# Substitutions in a minibinder for the putative HNH nuclease YajD

Target, the putative HNH nuclease YajD: MDKIELVKWIKELLTQGKIDVFYKSKYWRKLREEVLKEQKEECQECLKIGKVTKANTVHHIQFVDKHPELALSKFYIYNGKQYRNLICVCPDCHNKLHPEKQKNKSKKEKFINKERW

Starting minibinder: SERERQIDIYYEKQDAEEDEFFYFMGRLNQSGDKSPAAQREYERRKAEYMRRIDELRARYAPYFEQ

Predicted complex (target, then binder):
């Protein structure tokens, strides 16, 4: 799927409140399995502190609603430098990376948002 | 193909497990309950979720092999 089609599709899904369709798609499922395999199913956040923890979720560093063009991208470019966009994480780290929880300012439905899948 | 159908079933079951666990986690976060009892329940549900995912992967592994 090219990026123009991807952005259009993601924006349509977000407008309809149906972003879960993206996360259940063959495109995302294939990419997710690739990332889990490449990162050895090890939580990348736990590795930063020398801890080996099993990961079963893939997190977007650049949120899909803010950067739909990056929804299927393993990397992104910022100031001419390449950064990893997709990291596998354990449930604990996935929960910590949720911005609404960290701010303790609750939009309750948003904390259960499908973008975390 | 039968292989593709089984892979689709695997993903449907995986999605269901993820939906259930993350719904529970969302409710726990909203409650603000940080008691030791809530933490023990979280750890129990997390362990069961991880175990069920492992079982699904093992059950459907033959459909992902060469």
């Amino acid at each position: 799927m090219d990026k123009i089609e991807l952005v259009k599709w993601i924006k349509e899904l977000l407008t309809q409140g149906k972003i879960d369709v993206f996360y259940k798609s063959k495109y995302w499922r294939k990419l997710r399995e690739e990332v889990l395999k490449e990162q050895k199913e090890e939580c990348q956040e736990c590795l930063k502190i020398g801890k080996v923890t099993k990961a079963n979720t893939v997190h977007h560093i650049q949120f899909v609603d803010k950067h739909p063009e990056l929804a299927l991208s393993k990397f992104y470019i910022y100031n001419g430098k390449q950064y990893r966009n997709l990291i596998c994480v354990c449930p604990d780290c996935h929960n910590k990376l949720h911005p609404e929880k960290q701010k303790n300012k609750s939009k309750k439905e948003k904390f259960i948002n499908k973008e975390r899948w | 193909s039968e292989r593709e159908r089984q892979i689709d079933i695997y993903y449907e079951k995986q999605d269901a497990e993820e939906d259930e666990f993350f719904y529970f986690m969302g409710r726990l976060n909203q409650s603000g309950d940080k008691s030791p009892a809530a933490q023990r329940e979280y750890e129990r549900r997390k362990a069961e979720y991880m175990r069920r995912i492992d079982e699904l992967r093992a059950r459907y592994a033959p459909y992902f092999e060469q």

All structures and binding outcomes here are computational predictions, and none has been measured.

## Round 1: Y11M+D19T

Q: Suppose we swap in Y11M+D19T. Is that an upgrade for binding?

A: No, it is a predicted downgrade. In the starting binder's first helix, Y11 rests against target R29 and D19 forms a salt bridge with target K24. With the ring and the negative charge gone, the variant cannot be placed reliably on the target. Either loss could be responsible, and the starting design stays.

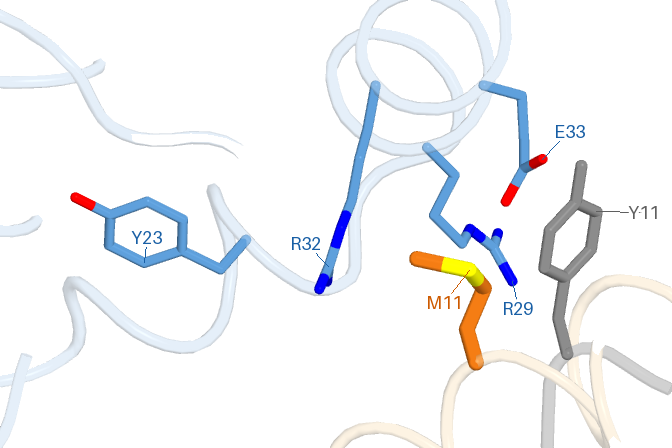
Y11M near target Y23, R29, R32 and E33, with the old side chain gray, the new one orange and target residues blue. Throughout, dashed lines are the polar contacts of just the one model drawn; the description keeps to bonds found in a majority of the models.

## Round 2: F22Y+Q30R

Q: Does F22Y+Q30R leave binding better or worse than in the best design so far?

A: Neither; predicted binding is about equal. In helix 1, tyrosine keeps F22's packing against target H94 and adds hydrogen bonds to target N56 and H94, while the pose shifts. Binder position 30 has no lasting contact either way. New hydrogen bonds may only repay the cost of taking polar groups out of water. Neither substitution is kept.

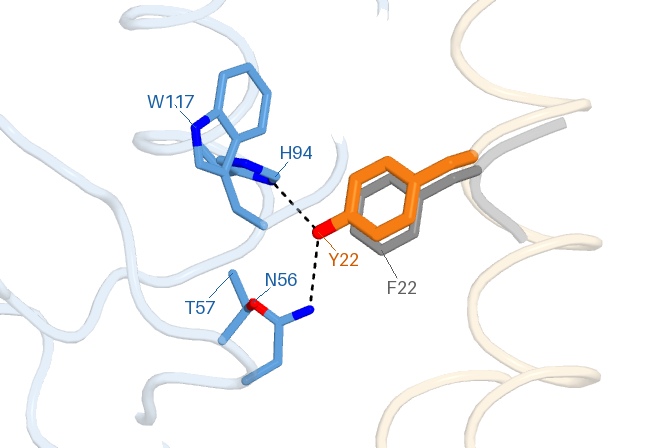
F22Y with target N56, T57, H94 and W117.

## Round 3: M25L+K46R

Q: Is the M25L+K46R variant a poorer binder than the best design so far?

A: Yes, it is predicted to be poorer. M25 in helix 1 lies against target N95, while K46 in helix 2 packs against target P91 and D92 and pairs with the latter's charge. The variant has no dependable pose. Both substitutions preserve chemical class, so shape may matter at one or both sites.

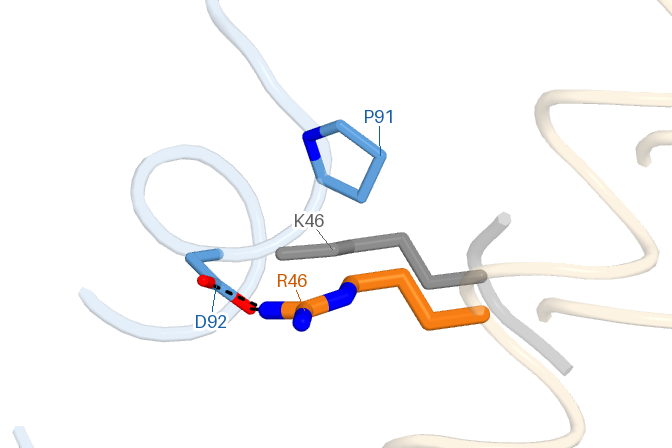
K46R with target P91 and D92.

## Round 4: N29H+D54A

Q: Could you tell me whether N29H+D54A loses or gains affinity relative to the best design so far?

A: It loses predicted affinity. N29 in helix 1 hydrogen-bonds to target N95, and D54 in helix 2 forms a salt bridge with target K54. Histidine is bulkier than asparagine, and alanine cannot pair with a charge. The variant's placement is uncertain, and the effects cannot be separated.

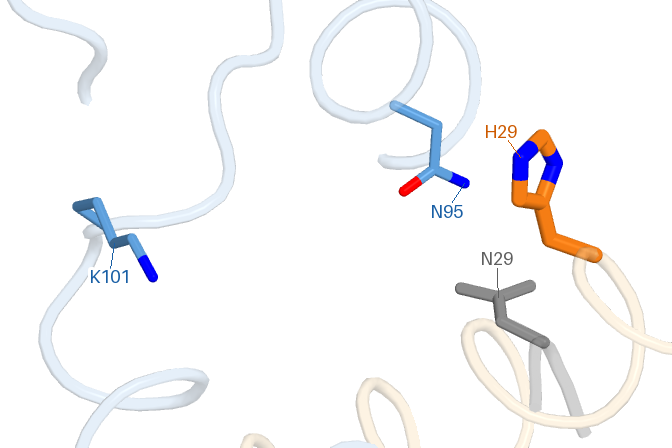
N29H with target N95 and K101.

## Round 5: E18L+Y23G

Q: If we introduce E18L+Y23G, should we expect the binder to improve?

A: Yes, a large improvement is expected. In helix 1, E18 gives up a salt bridge with target R32, and the leucine only brushes target R32, N56, T57 and W117. Binder position 23 makes no steady contact before or after. Elsewhere, binder Y10 and Y11 settle against target E33, Y10 with a hydrogen bond, while binder M50 leaves target N56.

A modest hydrophobic side chain may suit the space beside the target's tryptophan better than a carboxylate, but neither substitution can take the credit alone. Both carry forward.

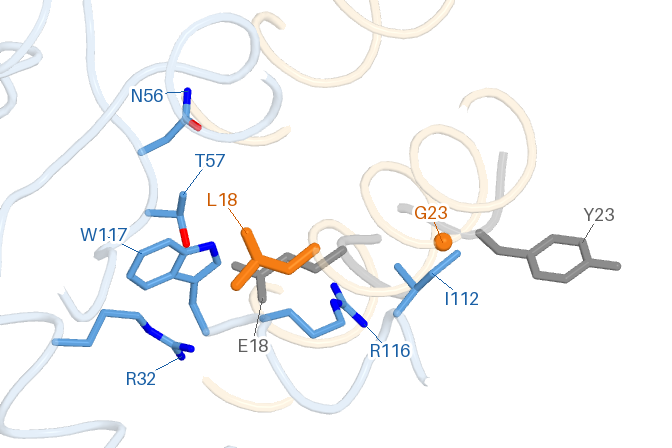
E18L+Y23G with target R32, N56, T57, R116 and W117.

## Round 6: F22I

Q: Would you rate F22I as positive, negative or null for affinity?

A: Strongly negative, by prediction. In the best design so far, F22 nestles against target T57, P91 and H94. With isoleucine, no convincing pose emerges. Since tyrosine is tolerated in round 2, this site probably needs a broad aromatic face that a short, branched side chain cannot supply.

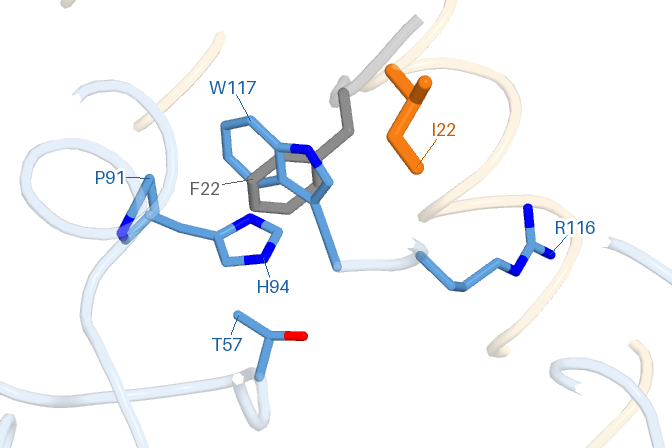
F22I with target T57, P91, H94, R116 and W117.

## Round 7: E12D

Q: Suppose we swap in E12D. Is that an upgrade for binding?

A: Yes, it is a predicted upgrade. Glutamate and aspartate at this helix 1 position both form a salt bridge with target R29, so the contacts do not explain the gain. The shorter side chain may give up less freedom on pairing. E12D joins E18L+Y23G in the best design so far.

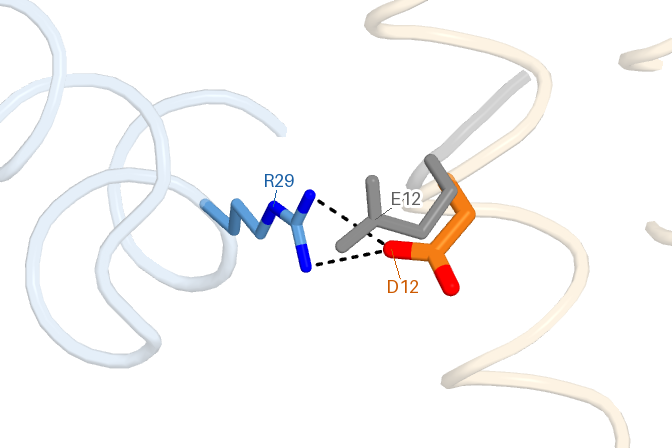
E12D with target R29.

## Round 8: L18W

Q: Does L18W leave binding better or worse than in the best design so far?

A: Far worse, as modelled. Binder L18 now packs against target W117, and replacing it with tryptophan leaves no reliable pose. Both side chains are hydrophobic, so the likely difficulty is fitting the large indole into the available space.

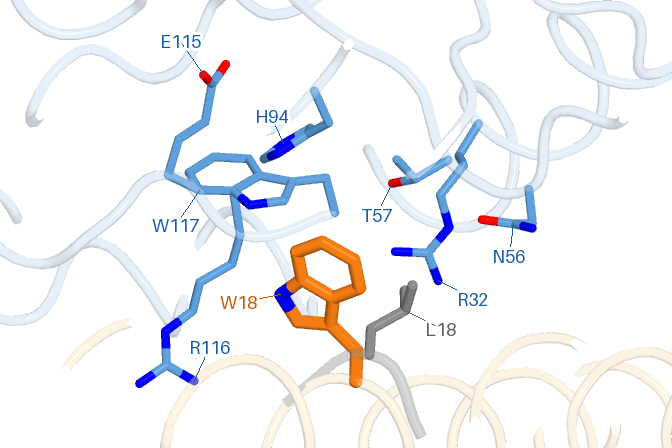
L18W, laid onto the earlier design's pose, with target R32, N56, T57, H94 and W117.

## Round 9: D15G

Q: Is the D15G variant a poorer binder than the best design so far?

A: Yes, it is predicted to be much poorer. D15 in helix 1 forms salt bridges with target R29 and R32, whereas glycine merely grazes that R29. Binder K46 also loses its packing against target D92. Removing the acid from these arginines plausibly explains the decline, and glycine may loosen the helix too.

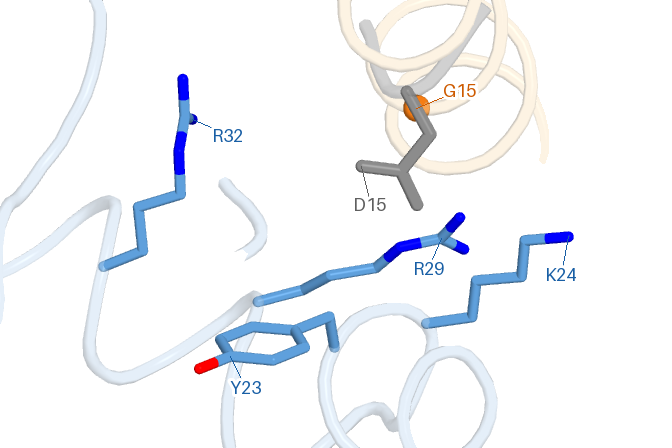
D15G with target Y23, K24, R29 and R32.

## Round 10: D8L+L18Q

Q: Could you tell me whether D8L+L18Q loses or gains affinity relative to the best design so far?

A: It loses a great deal of predicted affinity. In helix 1, D8 pairs with target K26 and L18 lies against target W117. The variant, whose position on the target is unresolved, offers a hydrophobic group to the lysine and a polar one to the tryptophan. Either mismatch could be costly.

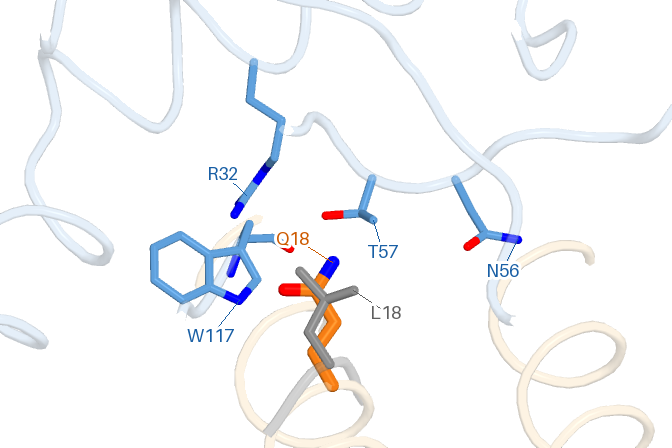
L18Q, laid onto the earlier design's pose, with target R32, N56, T57 and W117.

## Round 11: D19Q

Q: If we introduce D19Q, should we expect the binder to improve?

A: No, expect a steep decline. Binder D19 forms salt bridges with target K24 and R116, while glutamine leans on target W117 instead. The pose shifts, and binder Y10, Q14 and D15 lose contacts with target E33 or R32. The negative charge appears important, which also fits the result with threonine in round 1.

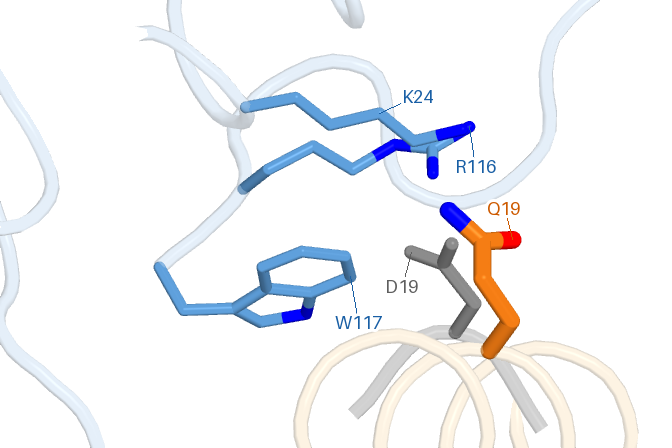
D19Q with target K24, R116 and W117.

## Round 12: Q14D+L18H

Q: Would you rate Q14D+L18H as positive, negative or null for affinity?

A: The prediction is strongly negative. Q14 in helix 1 hydrogen-bonds to target R32 and E33 and packs against the arginine. Aspartate makes only a salt bridge with that arginine, and may be repelled by the glutamate. Binder H18 keeps contact with target W117 and adds a hydrogen bond to target R116.

Meanwhile, binder Y10 loses its hold on target E33, and binder D15 its bridge to target R32. These losses may outweigh the new contacts, though neither substitution can be singled out.

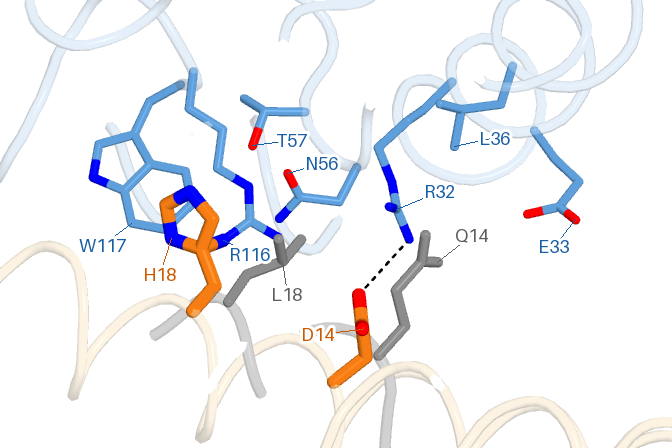
Q14D+L18H with target R32, E33, R116 and W117.

## Round 13: F21Y

Q: Suppose we swap in F21Y. Is that an upgrade for binding?

A: No, it is a large predicted downgrade. Either ring at this helix 1 position sits against target P91. However, packing disappears between binder Y10 and target E33, binder L18 and target W117, and binder F22 and target P91. Making room for the hydroxyl may disturb the wider fit.

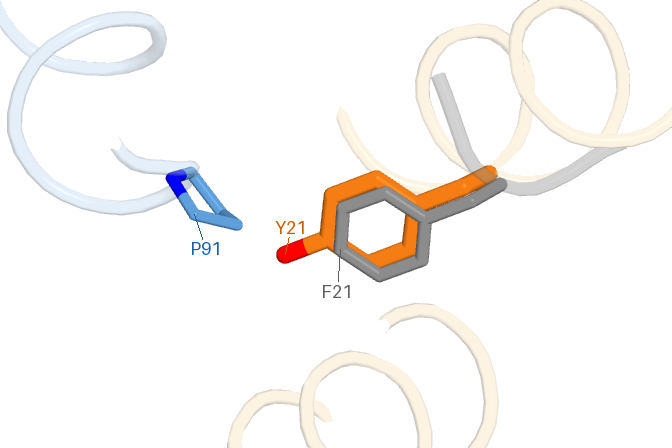
F21Y with target P91.

## Round 14: Y49L

Q: Does Y49L leave binding better or worse than in the best design so far?

A: Predicted binding is far worse. Y49 in helix 2 packs against target N56 and P91 and hydrogen-bonds to the asparagine. The leucine variant finds no trustworthy pose. Hydrophobicity alone seems insufficient, although ring and hydroxyl are removed together, so their shares are unknown.

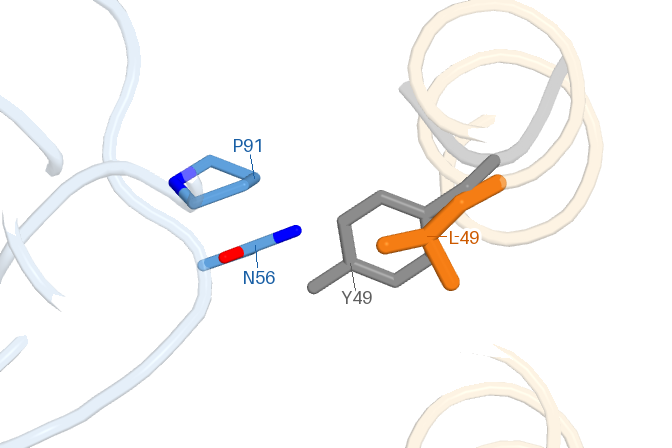
Y49L with target N56 and P91.

## Round 15: L18F+G23N

Q: Is the L18F+G23N variant a poorer binder than the best design so far?

A: Yes, much poorer by computation. Binder F18 touches target T57 and R116 as well as W117, while binder position 23 still has no steady partner. The pose shifts: binder M50 regains target N56, but binder Y10 and Q14 lose their hydrogen bonds to target E33. Excess bulk at position 18 would fit round 8, though G23N may contribute.

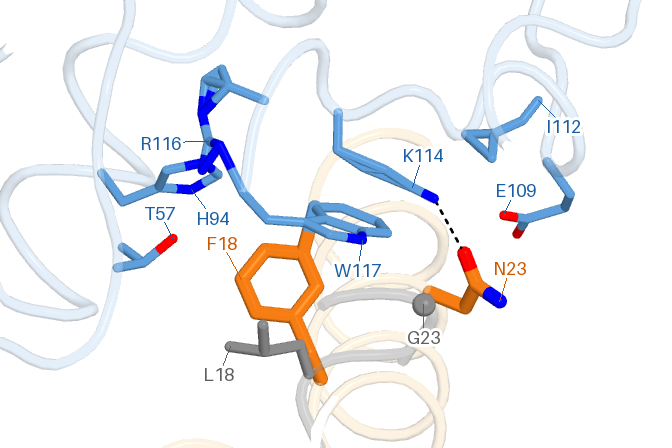
L18F+G23N with target T57, H94, R116 and W117.

## Round 16: Q14F

Q: Could you tell me whether Q14F loses or gains affinity relative to the best design so far?

A: Its predicted affinity falls sharply. Phenylalanine cannot reproduce Q14's hydrogen bonds to target R32 and E33, and finds no stable contact of its own. The binder shifts, and its Y11 and F22 lose packing. An amide, which both accepts and donates hydrogen bonds, probably suits these opposite charges better than this ring or round 12's aspartate.

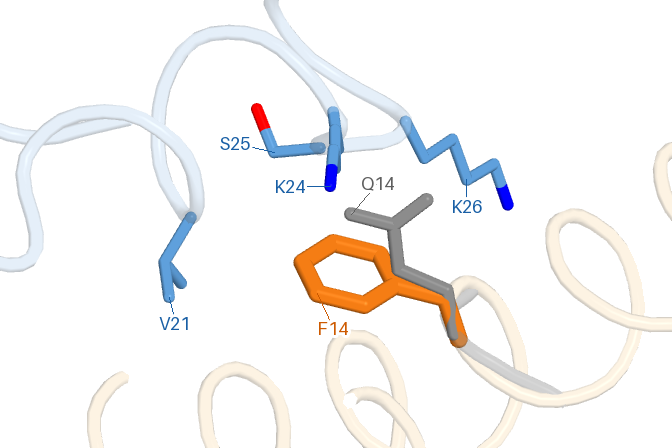
Q14F, with the old binder laid onto the new pose, near target V21, K24, S25 and K26.

## Round 17: N29D

Q: If we introduce N29D, should we expect the binder to improve?

A: No, a large decline is expected. Binder N29 hydrogen-bonds to target N95 and rests against target K101, whereas aspartate scarcely reaches that N95. Binder D19 gains packing with target W117, but binder F22 and I53 lose theirs with target P91 and N56, respectively. Aspartate is similar in size, so the added charge or missing hydrogen-bond donor is the likely cause, despite the nearby lysine.

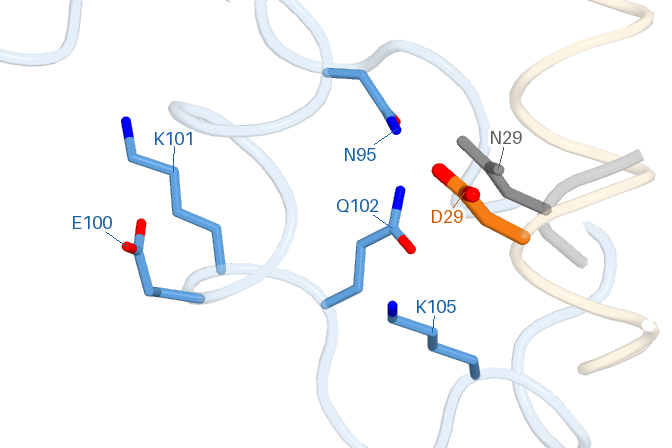
N29D with target N95, E100, K101, Q102 and K105.

## Round 18: R57A

Q: Would you rate R57A as positive, negative or null for affinity?

A: Strongly negative, as computed. R57 in helix 2 forms salt bridges with target E33 and E41, while alanine makes no sustained contact. Binder Y10 and Q14 also lose their hydrogen bonds to target E33, suggesting that the arginine helps position this glutamate for helix 1.

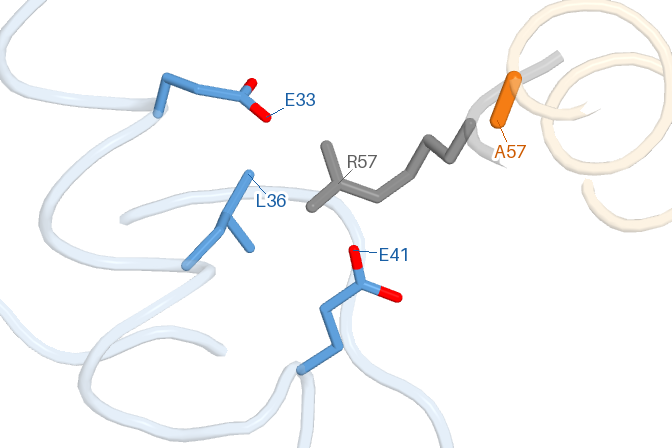
R57A with target E33, L36 and E41.

## The best design: E12D+E18L+Y23G

The design from round 7 is the best overall, and is predicted to bind far better than the start, with a confidently modelled interface.

Final sequence: SERERQIDIYYDKQDAELDEFFGFMGRLNQSGDKSPAAQREYERRKAEYMRRIDELRARYAPYFEQ

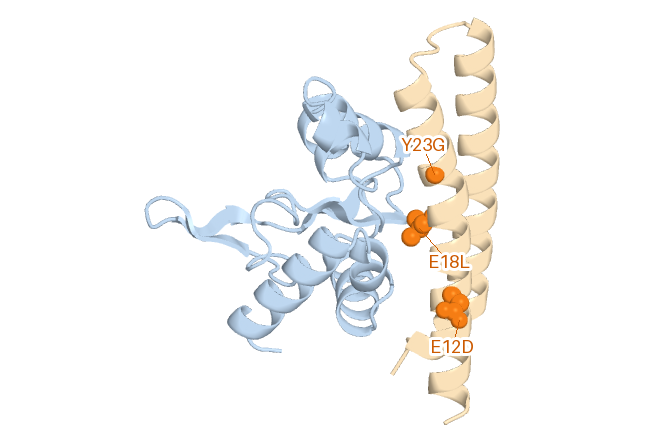
The whole final complex, with the target pale blue, the binder pale orange and the side chains that differ from the start as orange spheres.

## What YajD wants from a binder

The predictions favor acids along helix 1 facing the target's basic residues: binder D12 at target R29, D15 at target R29 and R32, and D19 at target K24 and R116. Binder D8 pairs with target K26, though it is never changed alone. On helix 2, R57 supplies the opposite charge for target E33 and E41.

They also favor aromatic rings around target P91, provided by binder F21, F22 and Y49, and a medium-sized hydrophobic residue, L18, beside target W117. Neutral amides fare best at binder position 14, facing target R32 and E33, and position 29, facing target N95. Binder M25 and K46 are worth retaining, although they are tested only together.

In the binder, the predictions argue against removing the charge at 15, 19 or 57, replacing the ring at 22 or 49 with an aliphatic group, or adding a hydroxyl at 21. Variants with bulky or polar residues at 18, or acids at 14 or 29, also fare poorly. An added local contact is no promise of improvement, especially when the network around target E33 weakens.